An asparagine in a loop, just ahead of a long helix, marked the middle of the binding site on the target, a flagellar protein from Bacillota. Facing it was an 85-residue minibinder, which lay across both loop and helix using its own second helix.

Target sequence: MAELANCSRCDRLFLKGARTICQNCYQQEEEAFRTVYQFMSKRKNREATMSEIVENTGVDEELIIKFIKEKRLLPSEFPNIGYPCSHCGNYITAGNLCISCREKLKKDLQQYEAQKERRIEEDKERQKTYYSFDD

Starting binder: SILKMQIRATKQRIEYYKEAVKKLKIEKAEVKKALKEAPPAFKAAVQRFYNEVKNNLLDSQDNLLMNLKRLMKLEIELAAEEANN

Folding the sequences together gives this model.
């Protein structure tokens, strides 16, 4: 179902369908992908790092990260491709968190929520005891 | 206070990402069906869109986790600030 929305790249109104960016921004992204892929497909550039790709192509790092997240640039083809986990900085090729950080955050949240449940139950017990003594 | 304002803002972001995850799970299922039914000439384009939806879902799930962690940190800080009074 198509809706009017603002393009997430240029902020212009467009008829949103399957994509979150307008046709013009989509075409610009496809041109950038071709440039990066052609650069990296040359044997001398196969092992390029993120900074080398940016320096040699002029394509924004954020957009190259998008290509990696979309599985258009694969570590099986380009061994030094990757970007830092938002939590620990280790290099990843998908999402915003590495697997270990994702697991750690889930565990920390589970422990915190268990602590909150204990405090809520203790407060209920204090209320029960308080009423019992006032009888 | 600044902490209470940050907590409220973080809760709003959490609700945003919860809704995004819900919508993206539905969209992922719909696009997966479209991929199975796509004519051969369009399979590559639909596959790329499916990959995009999967990435957007993973990103939203990760952002939800990070904001839940931020809320936890802010709530601990607020409790500590109130105990010092």
């Amino acid at each position: 179902m198509a809706e009017l929305a603002n393009c997430s790249r240029c902020d212009r109104l467009f008829l949103k369908g399957a994509r979150t960016i307008c046709q013009n921004c989509y075409q610009q992204e496809e041109e950038a992908f071709r440039t990066v892929y052609q650069f990296m497909s040359k044997r001398k550039n196969r092992e390029a790092t993120m900074s080398e790709i940016v320096e040699n192509t002029g394509v924004d790092e954020e957009l190259i990260i998008k290509f990696i997240k979309e599985k258009r640039l694969l570590p099986s083809e380009f061994p030094n491709i990757g970007y830092p986990c938002s939590h620990c900085g280790n290099y990843i090729t998908a999402g915003n968190l590495c697997i270990s950080c994702r697991e750690k955050l889930k565990k920390d949240l589970q422990q915190y929520e268990a602590q909150k449940e204990r405090r809520i139950e203790e407060d209920k017990e204090r209320q029960k005891t308080y009423y019992s003594f006032d009888d | 206070s600044i902490l209470k304002m940050q907590i409220r803002a973080t809760k709003q972001r959490i609700e945003y990402y919860k809704e995004a995850v819900k919508k993206l799970k539905i969209e992922k299922a719909e696009v997966k069906k479209a991929l199975k039914e796509a004519p051969p000439a369009f399979k590559a384009a639909v596959q790329r869109f499916y990959n995009e939806v999967k990435n957007n879902l993973l990103d939203s799930q990760d952002n939800l986790l990070m904001n839940l962690k931020r809320l936890m940190k802010l709530e601990i800080e607020l409790a500590a600030e109130e105990a010092n009074n």

Every structure and every rise or fall in binding described here was computed, and none was measured. Each variant carried one swap in the binder's second helix and was compared with the current lead, initially the starting design.

## Variant 1: N63M

N63M replaced a binder asparagine that hydrogen-bonded to that loop asparagine, the target's N96. Computed binding went down sharply. No reliable bound arrangement emerged, so the cause was uncertain, though methionine would be a poor substitute in that hydrogen bond.

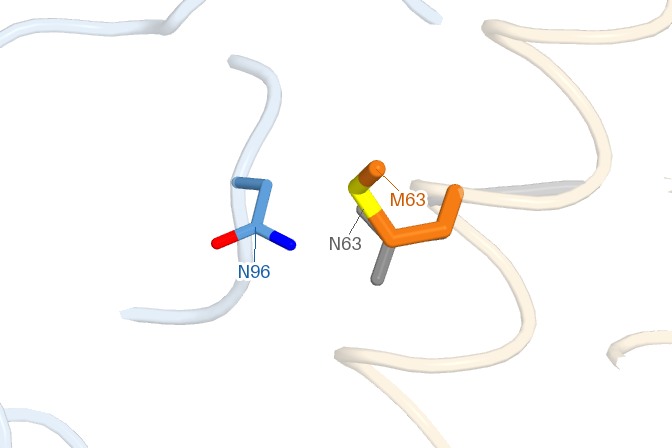
N63M laid onto the starting pose near target N96, with the old side chain gray, the new one orange and target residues blue. Dashes in these pictures mark polar contacts in a single prediction; a bond that most other predictions lack is treated as absent in the text.

## Variant 2: D62I

The binder's D62 nestled against target N96 and L97, hydrogen-bonded to their backbone and formed a salt bridge with R102. With D62I, computed binding went far down. The binder could not be placed with confidence, plausibly because isoleucine could supply neither the hydrogen bonds nor the charge.

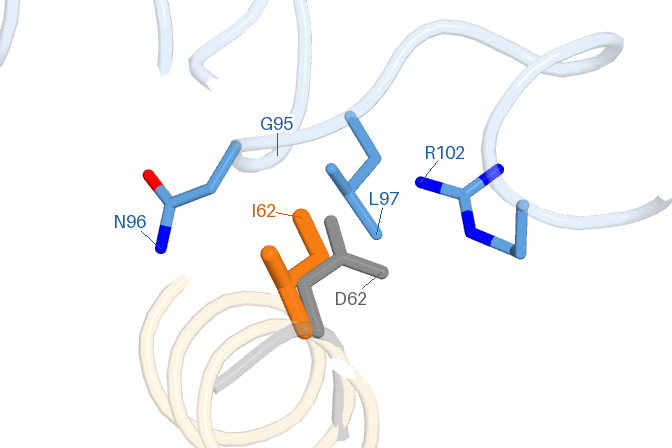
D62I overlaid on the starting pose, with target G95, N96, L97 and R102.

## Variant 3: L65R

L65R put a positive charge where leucine had rested against target L97, R102 and K106. It sent computed binding steeply down. The complex was too uncertain to interpret, but arginine may have been repelled by those two basic neighbours.

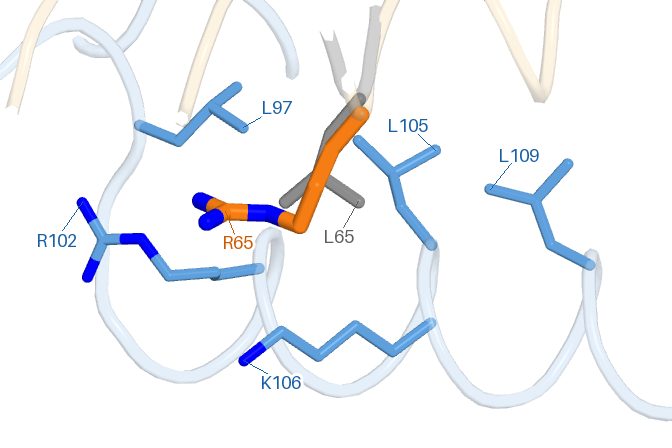
L65R overlaid on the starting pose, among target L97, R102, L105 and K106.

## Variant 4: N55A

N55A trimmed a binder side chain that leaned on the target's K69. Computed binding went down a long way, and the starting design remained the current lead. No dependable pose was found, and the loss of that contact alone hardly explained so large a drop.

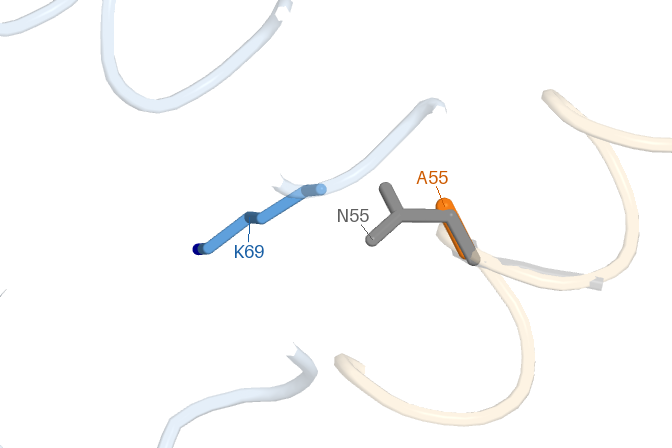
N55A overlaid on the starting pose, beside target K69.

## Variant 5: F49E

F49E exchanged a phenylalanine lying against A18, in a target loop, for glutamate. Computed binding went up, and this variant became the current lead. The glutamate had no lasting contact with the target, so the contacts left the gain unexplained.

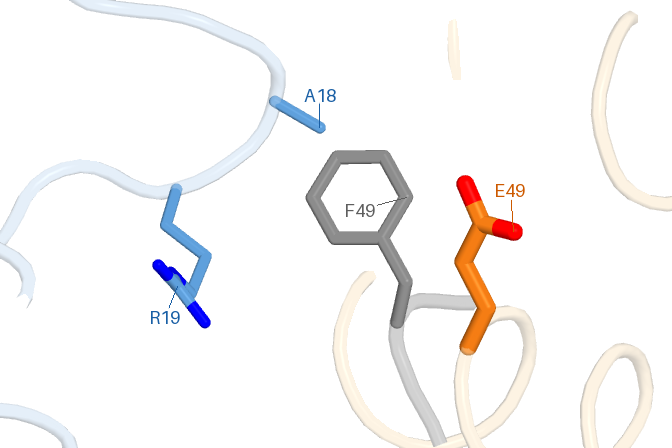
F49E near target A18 and R19.

## Variant 6: L68V

The binder's L68 sat against L109 on the target's long helix, and L68V shortened it. The swap took computed binding down. Valine still reached L109, but the salt bridge from binder E75 to target K116 disappeared. A shorter, beta-branched side chain may have altered how the helices lay together.

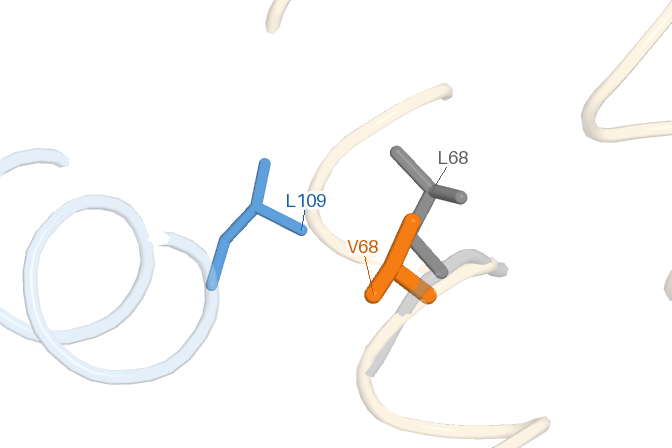
L68V opposite target L109.

## Variant 7: M66L

M66L changed a methionine that touched target S86 and L97. Computed binding held about level, and the swap was not kept. Leucine met the same partners, suggesting that a similarly sized nonpolar group sufficed. Binder N55 lost its contact with target K69, and the binder's own K69 lost a salt bridge to target D108, at little apparent net cost.

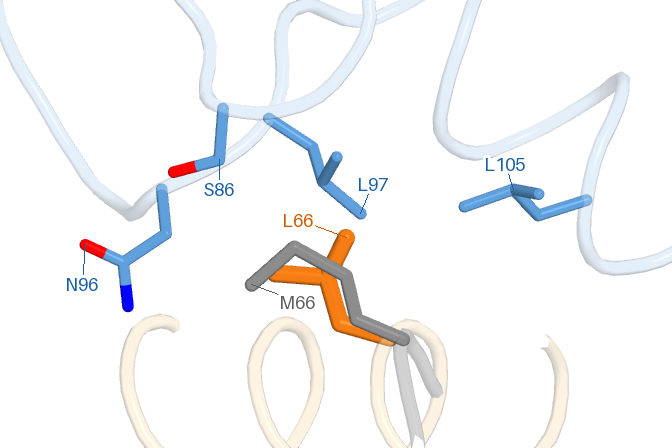
M66L with target S86, N96, L97 and L105.

## Variant 8: M66W

M66W placed tryptophan at the same position, where methionine met target S86 and L97. Here computed binding went down heavily. The ring contacted target H87 instead of either former partner, probably because it was too bulky for the space that methionine and leucine could occupy.

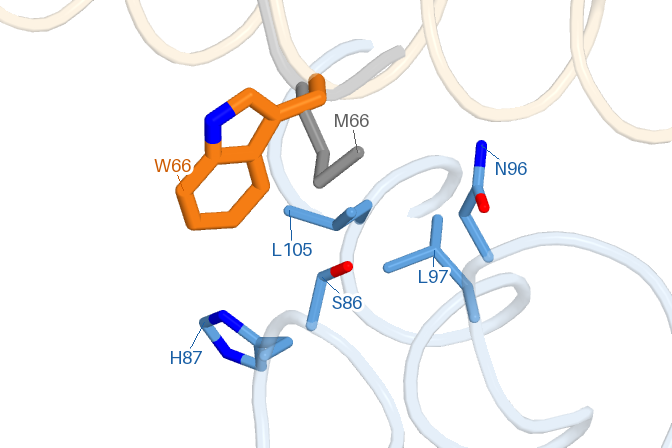
M66W with target S86, H87, N96 and L97.

## Variant 9: I76D

Toward the end of the binder helix, I76D replaced an isoleucine resting on target Y112. Computed binding went down. Aspartate only grazed the ring, and binder M72 lost touch with target L109. Binder N51 gained contact with target E70, including a hydrogen bond to its backbone, but this apparently could not offset the lost nonpolar packing.

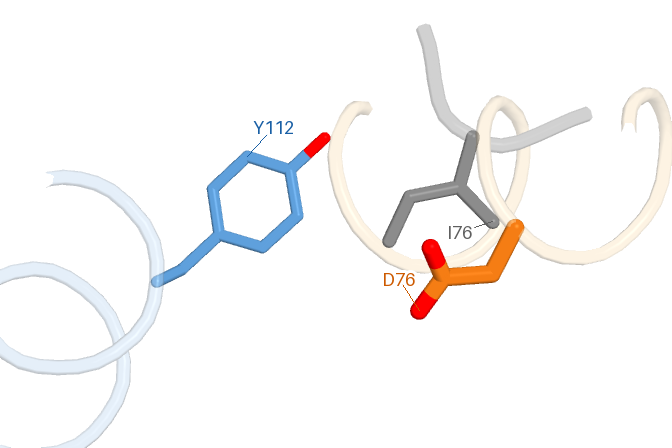
I76D beside target Y112.

## Variant 10: L68W

L68W enlarged the binder leucine facing target L109. The result was a large step down in computed binding. Tryptophan still touched L109, yet the bridge between binder E75 and target K116 was lost, as it had been with valine. Leucine's shape seemed to space the helices better than either alternative.

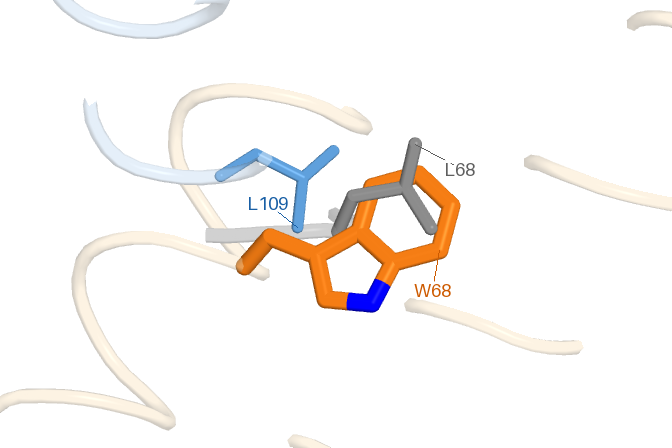
L68W opposite target L109.

## Variant 11: K69Y

In the current lead, the binder's K69 lay against target L105 and formed a salt bridge with D108. With K69Y, computed binding went up, and the swap was carried forward alongside F49E. Tyrosine pressed against both residues and hydrogen-bonded to D108, while binder L65 gained contact with target L105. The ring probably offered a broader packing surface while preserving a polar link.

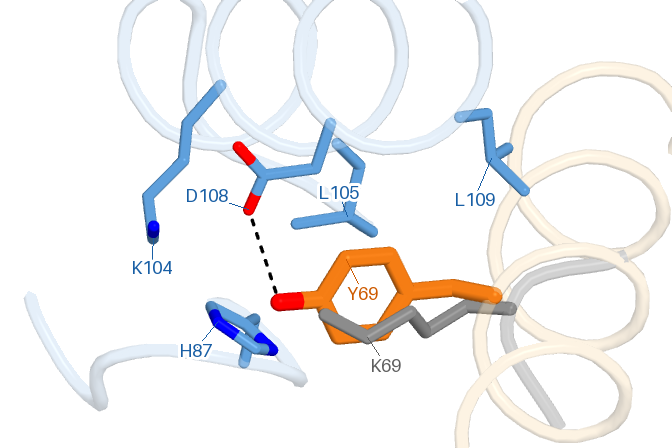
K69Y among target H87, K104, L105, D108 and L109.

## Variant 12: N63D

N63D turned the binder amide that hydrogen-bonded to target N96 into a carboxylate. Computed binding barely moved, so asparagine stayed. Aspartate preserved the hydrogen bond, although binder N55 lost contact with target K69. Set beside N63M, this suggested that a short hydrogen-bonding group mattered more here than charge.

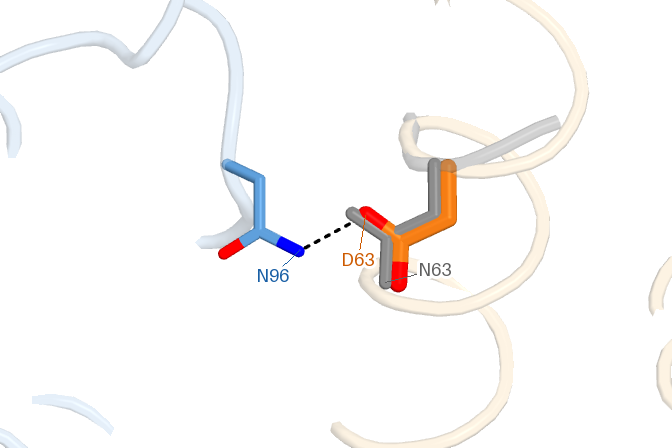
N63D beside target N96.

## Variant 13: L65V

L65V shortened a leucine that by now touched target L97, R102, L105 and K106. There was no real change in computed binding, and the current lead stood. Valine reached only L105 and K106. The position seemed to tolerate a smaller nonpolar residue much more readily than a long, charged arginine.

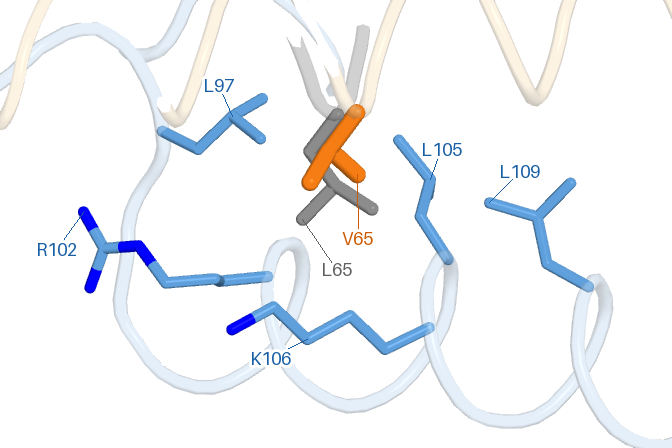
L65V among target L97, R102, L105 and K106.

## Variant 14: E52I

The binder's E52 sat close to another negative side chain, the target's E70. Under E52I, computed binding went up, and the swap joined F49E and K69Y in the current lead. Isoleucine settled against E70. The likely benefit was relief of charge repulsion, perhaps helped by the added packing.

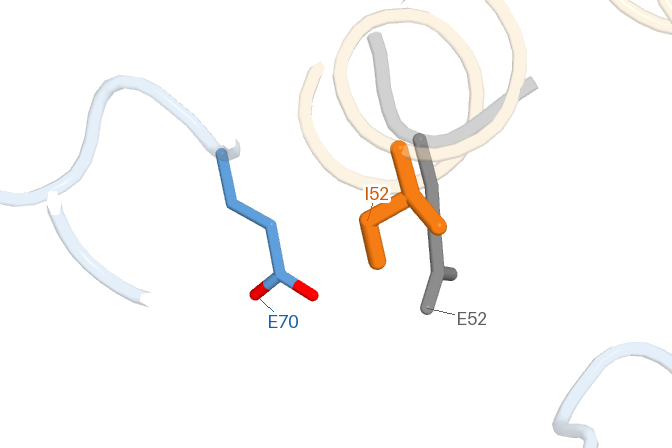
E52I beside target E70.

## Variant 15: L58Q

L58Q put a polar side chain where leucine covered A94 and G95 in the target loop. Computed binding stayed much the same, and leucine was retained. Glutamine merely brushed target G95 and R102, which suggested that close nonpolar packing here contributed little.

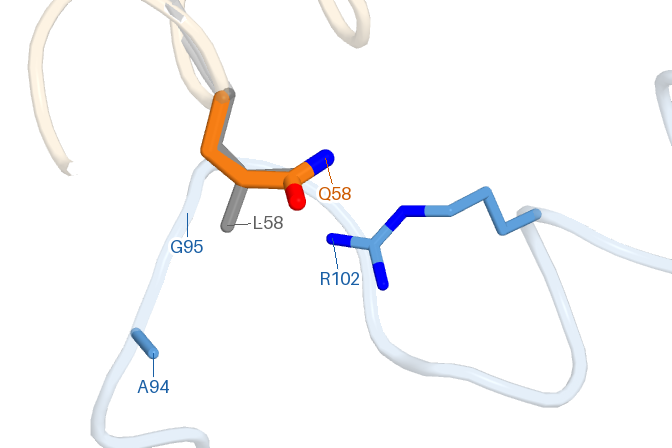
L58Q near target A94, G95 and R102.

## Variant 16: D62M

D62M replaced the aspartate that bonded to the backbone of target N96 and L97 and paired with R102. Computed binding went down steeply. Methionine lay along target G95, N96 and L97 without those polar bonds. Binder D59 also stopped packing against target K69, as did binder L65 against target L97. Filling the space was apparently not enough.

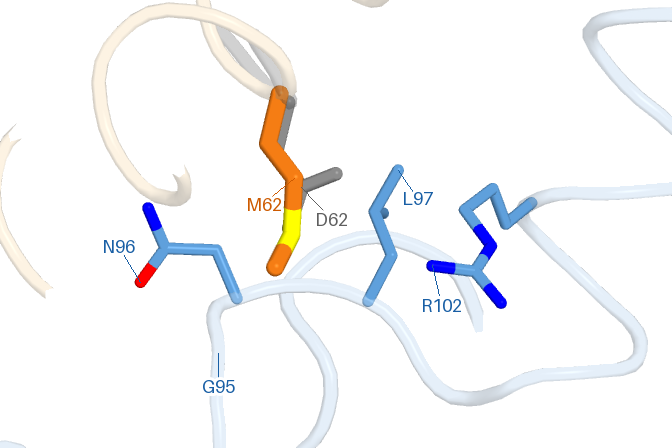
D62M with target G95, N96, L97 and R102.

## Variant 17: Y69W

Y69W enlarged the binder ring that rested on target L105 and D108 and hydrogen-bonded to the latter. This left computed binding essentially unchanged, and tyrosine stayed. Tryptophan kept those interactions and reached target H87, while binder E75 lost its bridge to target K116. The gain and loss may have cancelled.

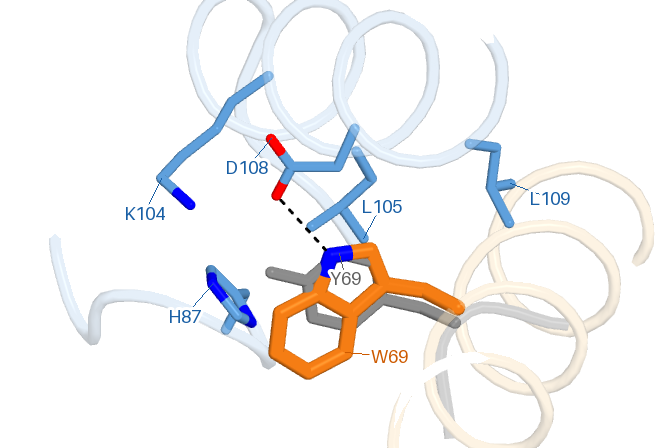
Y69W among target H87, K104, L105, D108 and L109.

## Variant 18: D62P

D62P introduced proline where aspartate engaged target R102 and the backbone of N96 and L97. Computed binding went down by a wide margin. Proline touched N96 and L97 but made no polar bonds, and binder L58 and L65 lost contact with target A94 and L97, respectively. The missing carboxylate, common to all three swaps here, was the likeliest cause, and proline may also have distorted the helix.

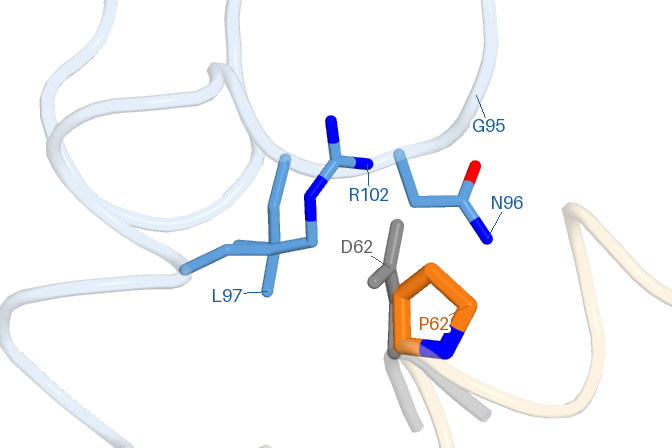
D62P with target G95, N96, L97 and R102.

## Variant 19: E49W

E49W put an aromatic ring where glutamate scarcely reached target A18. Computed binding was about even with the current lead, which kept its glutamate. Tryptophan restored packing against A18 to no clear benefit. Since it did no clear harm either, the gain from F49E could not simply be attributed to removing a ring.

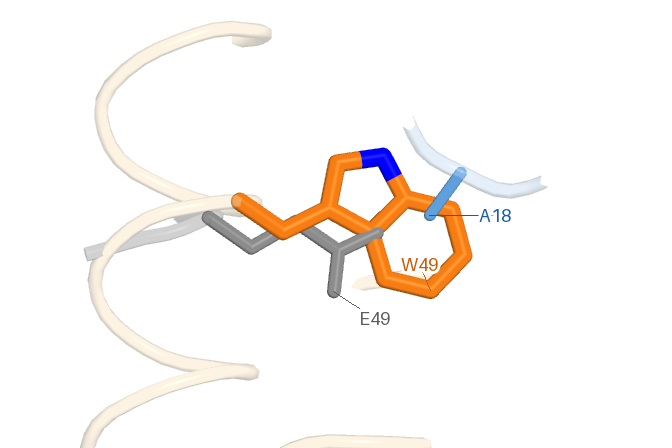
E49W beside target A18.

## The final design and its interface

The best design overall was variant 14, carrying F49E+E52I+K69Y. Its computed binding was far above that of the start, and its interface was predicted with confidence.

Final binder: SILKMQIRATKQRIEYYKEAVKKLKIEKAEVKKALKEAPPAFKAAVQREYNIVKNNLLDSQDNLLMNLYRLMKLEIELAAEEANN

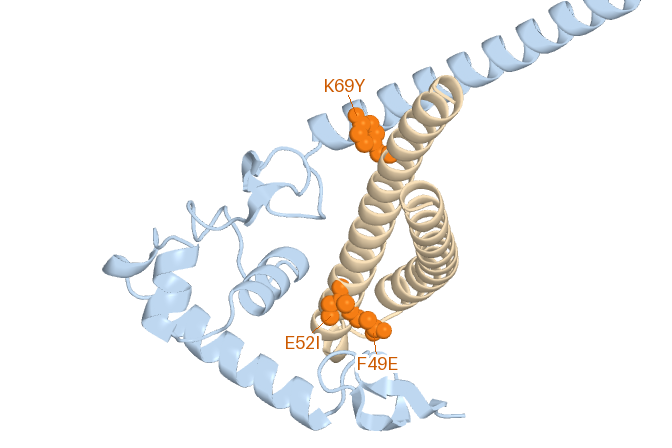
The whole final complex, with the target pale blue, the binder pale orange and the side chains changed by F49E+E52I+K69Y as orange spheres.

At the target's central loop, the predictions favored short polar side chains: aspartate at binder position 62, engaging the loop backbone and R102, and asparagine or aspartate at 63, bonding to N96. Beside them, they favored moderately sized nonpolar residues, with leucine or valine at 65 and methionine or leucine at 66.

Along the target's long helix, the preferred binder residues were leucine at 68 against L109, a hydrogen-bonding aromatic at 69 against L105 and D108, and isoleucine at 76 against Y112. At the other end, the predictions favored isoleucine at 52 beside target E70 and asparagine at 55 beside target K69. Binder positions 49 and 58 were more permissive, although glutamate outranked phenylalanine at 49. Binder R48, D59 and E75 formed salt bridges and M72 added packing, but none was swapped.

The choices to avoid in the binder, as far as predicted binding went, were removing the carboxylate at 62, methionine at 63, alanine at 55, arginine at 65, tryptophan at 66 or 68, valine at 68, and an acidic side chain at 52 or 76.